# Minibinder variants against an ArpU family transcriptional regulator

The surface that the binder covers on this ArpU family transcriptional regulator is mostly helical, with a short stretch of loop. Lysines and arginine lie across it, among acidic, aliphatic and tyrosine side chains. All structures and binding outcomes here come from prediction, and none has been measured.

Target sequence: MEQLAFFPEITNEEYKDIQREVAKALLNYRALKVRMINQEECAAENISSPFVEIRNTKKIKDIKYIQMKRALEHALDPEQREIIERKYLNNGLMSDKAVKAQMMMENNWFYTQKRHAIMALAEALLII

Starting binder, 79 residues: SALDAAIDLVARNLSPAIRADFLDQVRAFQERHGADPRSAPSQKLLTWLERMAAFSARAGNSIEDLYILEADDPYDQND

Each step makes one or more replacements in the incumbent, the best binder so far.

## Binder helix 3, helix 4 and the loop between them

Step 1 is A59I+I68V, which on this prediction would make binding weaker. It enlarges a side chain in helix 3 and trims one in helix 4. Neither the start nor the variant has a reliable placement on the target, so contacts cannot explain the difference. The start remains the incumbent.

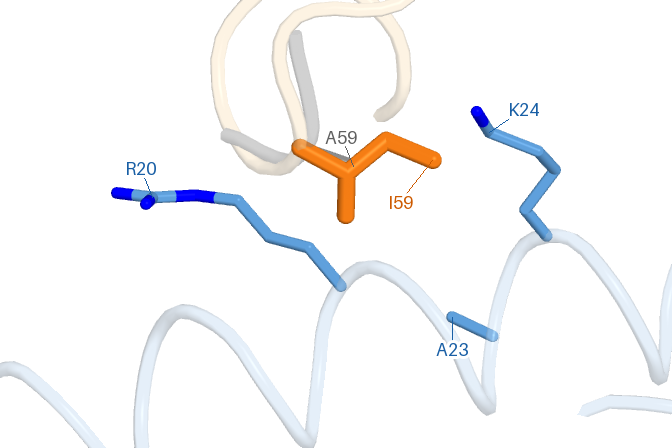
A59I near target R20, A23 and K24, with the old binder laid onto the new pose (old side chain gray, new orange, target residues blue). The close-ups each come from a single predicted structure, whose polar contacts are dashed; the description keeps to bonds found in a majority of the models.

In step 2, the R51G+A59S+N61I variant, the binder's predicted hold is far stronger. A defined pose appears: binder S59 rests against target K24, loop residue I61 meets target K24 and L27, and G51 grazes target R20. Removing an arginine near R20 may relieve repulsion, and isoleucine may suit the nonpolar L27 better than asparagine does, but their contributions cannot be separated here. All three replacements carry forward.

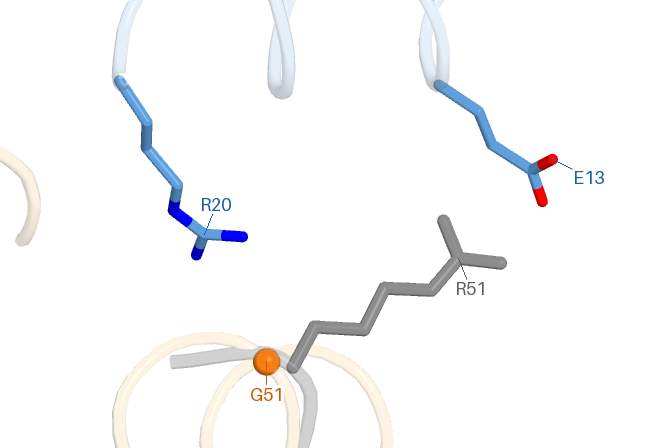
R51G with target E13 and R20.

## Contacts around target R20 and L93

Under E70I, step 3, predicted binding is far worse. In helix 4, binder E70 lies against target R20 and forms a salt bridge with it. Isoleucine keeps the packing but cannot pair with the charge, which suggests that the carboxylate is what counts. E70 stays.

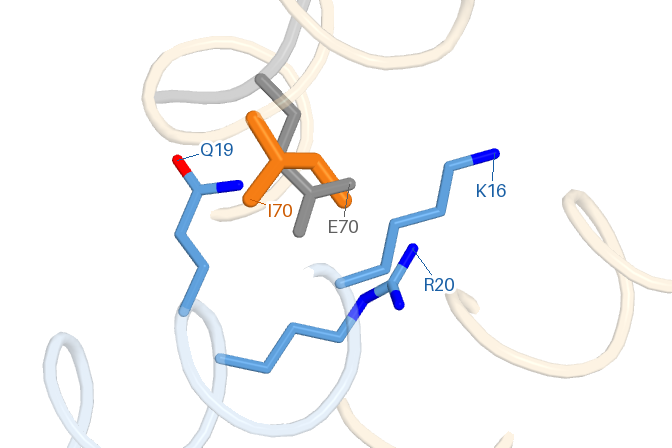
E70I with target K16, Q19 and R20.

Step 4, D65V, would leave computed binding about the same. Either side chain at this helix 4 position touches target L93, and binder D72 picks up a contact with target K97. A more hydrophobic neighbor for the leucine brings no clear benefit, so the incumbent keeps D65.

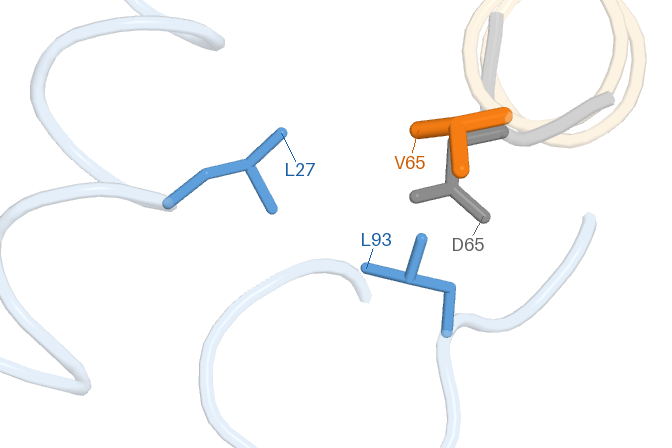
D65V with target L27 and L93.

In step 5, F55Q+L69V+D73M, the modelled hold is far weaker. In the incumbent, F55 lies across target R20, E21 and K24. Binder L69 nestles against target K87, Y88 and L93, with a backbone hydrogen bond to K87, while D73 touches target Y111 and pairs with K114. The variant has no dependable pose and is dropped. Losing the ring, the leucine's reach or the charge could each contribute.

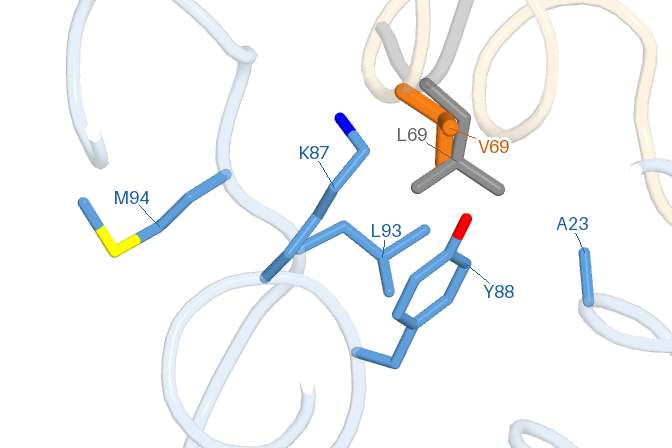
L69V laid onto the earlier design's pose, with target A23, K87, Y88, L93 and M94.

Under E70R, step 6, binding is predicted to be far worse. The acid that pairs with target R20 becomes a like charge, and the binder can no longer be placed with confidence. Repulsion probably compounds the loss of the salt bridge. The incumbent stands.

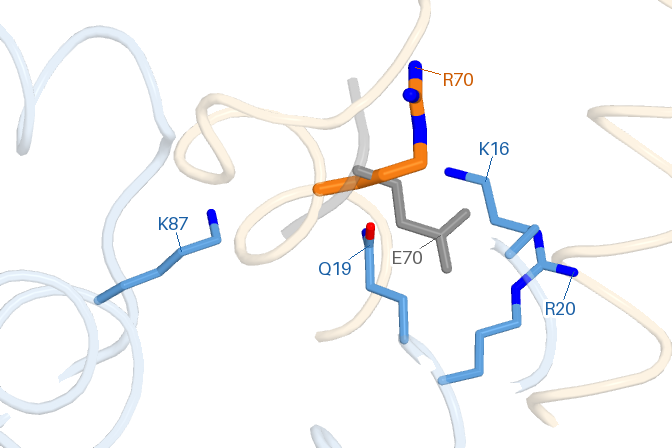
E70R laid onto the earlier design's pose, with target K16, Q19, R20 and K87.

Step 7, M52Q, would on this prediction make binding much weaker. Both side chains only brush target R20 from helix 3. Elsewhere, binder F55 loses target E21, while binder D72 and Y75 gain target K97 and Y15, respectively. These shifts do not readily explain so large a drop. Methionine, which is retained, may support the binder's own fold.

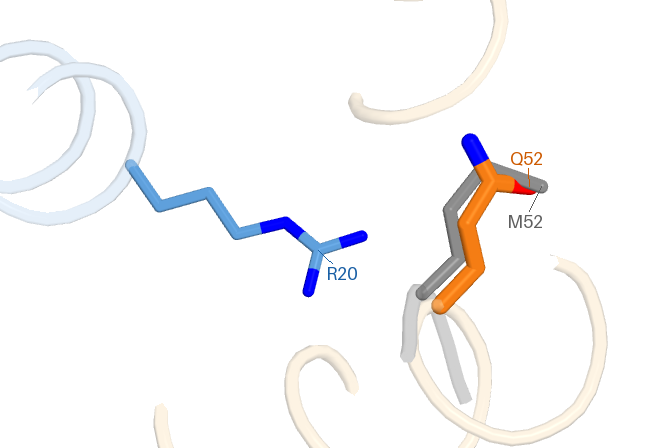
M52Q with target R20.

In step 8, D65A+E70Q, the expected hold is far weaker. Alanine offers target L93 less to touch, glutamine cannot form the salt bridge to target R20, and no reliable pose remains. Since position 65 tolerates valine while both single replacements of E70 are costly, E70Q is the likelier cause, though it is not isolated. Neither replacement is kept.

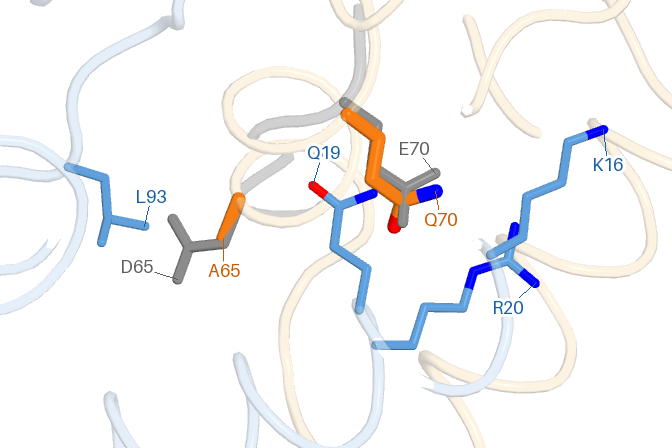
E70Q and D65A with target K16, Q19, R20 and L93.

## Helix 4 and the surface around target Y111

Under D73E+D79Y, step 9, predicted binding is better. Like the aspartate, binder E73 touches target Y111 and pairs with K114 despite the nearby negative charge of target D96. It adds a salt bridge to target R115 and a backbone hydrogen bond to K16. Binder D72 gains target K97, and binder P74 loses Y111.

Position 79, at the binder's tip, has no lasting contact before or after. Glutamate's longer reach is thus a plausible explanation, but it is not tested alone. Both replacements enter the incumbent.

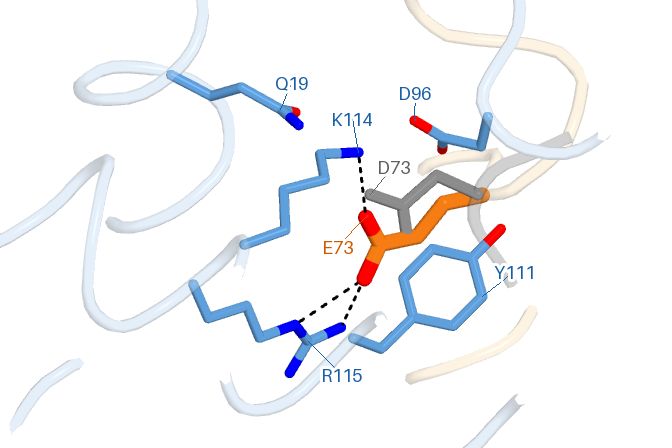
D73E with target Q19, D96, Y111, K114 and R115.

In step 10, I61V+E73A, the computed hold is weaker. Binder V61 still meets target K24 and L27, whereas A73 keeps none of the glutamate's contacts. The lost salt bridges probably matter, although the smaller loop residue may also cost something. The variant is set aside.

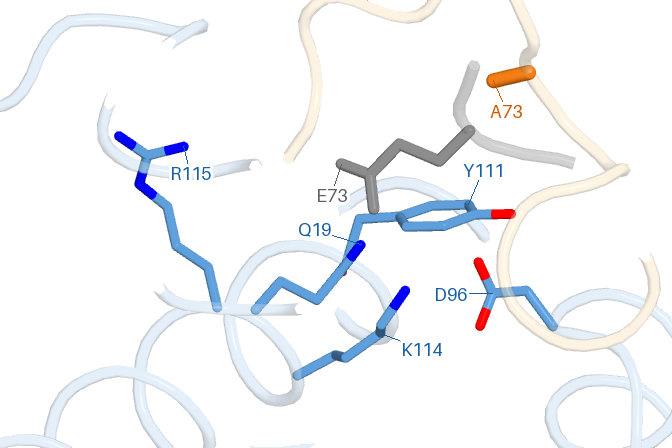
E73A with target Q19, D96, Y111, K114 and R115.

Under F55Q+I68T+D72Y, step 11, modelled binding is far worse. In the incumbent, I68 covers target L93 and M94, and D72 hydrogen-bonds to the backbone of target D96 and K97. The variant makes the nonpolar positions 55 and 68 polar and puts a bulky ring in place of that small acid. Its pose is uncertain, no single cause can be assigned, and the incumbent stays.

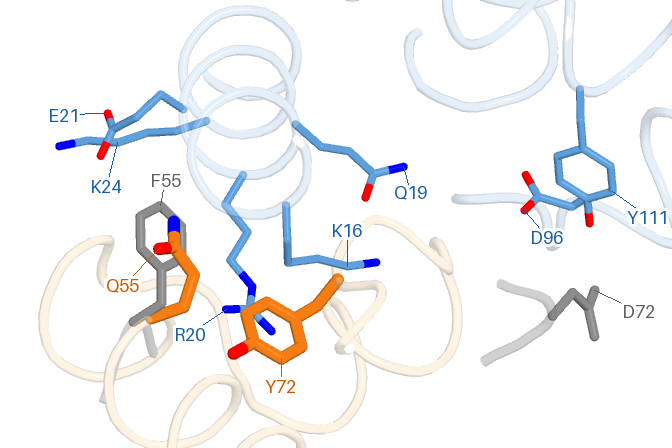
D72Y and F55Q laid onto the earlier design's pose, with target K16, Q19, R20, E21, K24, D96 and Y111.

Step 12, E73R, would make predicted binding much weaker. A positive side chain replaces the partner of target K114 and R115, and the binder has no settled placement. Arginine could in principle pair with target D96, but the basic neighbors seem to set the preference. E73 is retained.

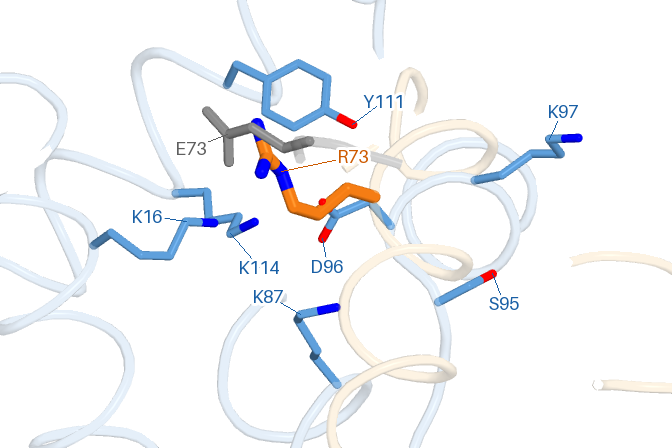
E73R laid onto the earlier design's pose, with target K16, K87, S95, D96, K97, Y111 and K114.

In step 13, E73Q+Y75M+Y79R, the predicted hold is far weaker. Binder Q73 hydrogen-bonds to target K16 and Q19 but forms no salt bridge, and M75 gives up the tyrosine's packing against target E13 and K16. Binder R79 now reaches target Y111 and makes a backbone hydrogen bond to K114. The new contacts apparently fail to offset the losses, and nothing carries forward.

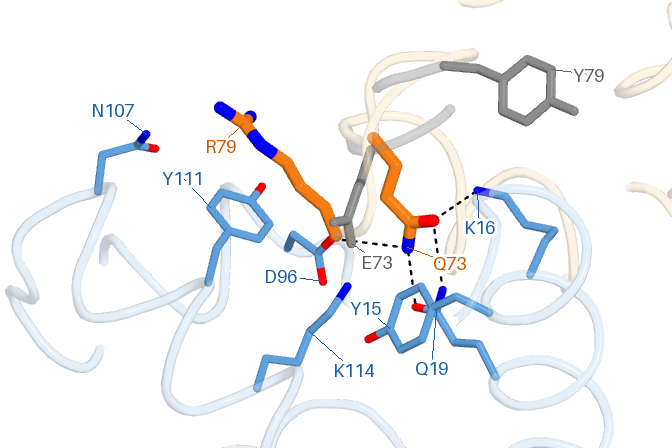
E73Q and Y79R with target Y15, K16, Q19, D96, N107, Y111 and K114.

Under P74F, step 14, computed binding is better. The proline only skims target K16 and the phenylalanine has no persistent target contact, so the effect looks indirect. Binder D72 gains a hydrogen bond to target S95, and binder D76 gains a salt bridge to target K100 and a hydrogen bond to Y111. Removing proline's backbone constraint may let helix 4 present these acids better. This variant becomes the incumbent.

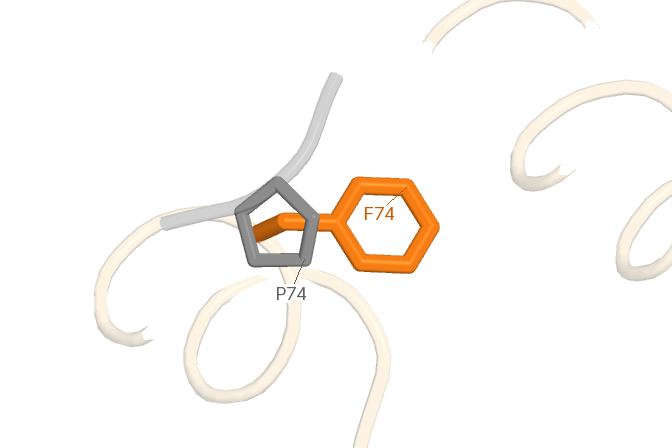
P74F, with no target residue close enough to be drawn.

## The target helix from R20 to L27

Step 15, M52L, would make little difference to predicted binding. Leucine, like methionine, makes only glancing contact with target R20. Set beside M52Q, this suggests that the position needs a hydrophobic side chain, though not specifically methionine. The incumbent keeps M52.

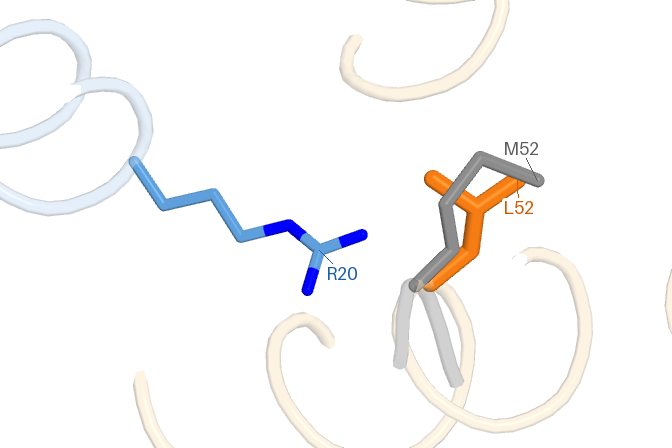
M52L with target R20.

In step 16, I61R, the modelled hold is weaker. Arginine still touches target L27 but loses K24, and binder I68 loses target M94. A flexible, positive side chain probably fits beside the lysine less well than a compact nonpolar one. I61 stays.

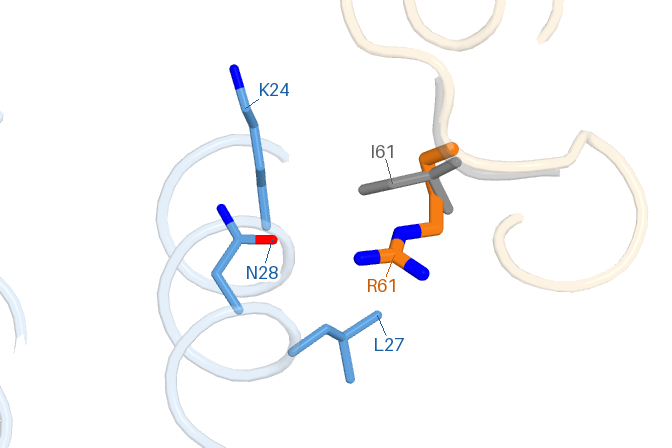
I61R with target K24, L27 and N28.

## The whole interface

The best design is the step 14 variant, which differs from the start by R51G+A59S+N61I+D73E+P74F+D79Y. It is predicted to bind far better than the start, with a confidently modelled interface.

Its sequence: SALDAAIDLVARNLSPAIRADFLDQVRAFQERHGADPRSAPSQKLLTWLEGMAAFSARSGISIEDLYILEADEFYDQNY

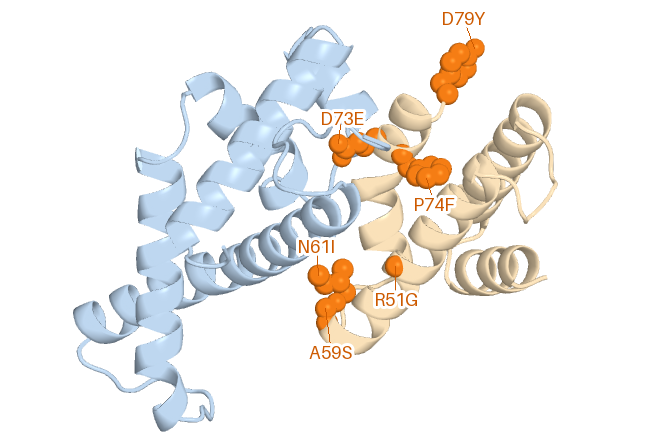
The whole final complex, with the target pale blue, the binder pale orange and side chains that differ from the start as orange spheres.

The predictions favor acids along binder helix 4, facing the target's basic residues. The clearest case is E70 against target R20, followed by E73 against K114 and Y111. Binder D72, hydrogen-bonded to target S95 through K97, and D76, paired with target K100, extend this network, though neither is tested alone.

They also favor nonpolar packing beside those charges: binder F55 across target R20, E21 and K24, I61 on K24 and L27, I68 on L93 and M94, and L69 on K87, Y88 and L93. Support for F55, I68 and L69 comes only from contacts and combined replacements. At the margins, binder position 52 does best hydrophobic, 74 does better as phenylalanine than proline, and 65 accepts aspartate or valine.

The changes they disfavor are neutralizing or reversing the charge at binder positions 70 and 73, and placing arginine at 61 or glutamine at 52.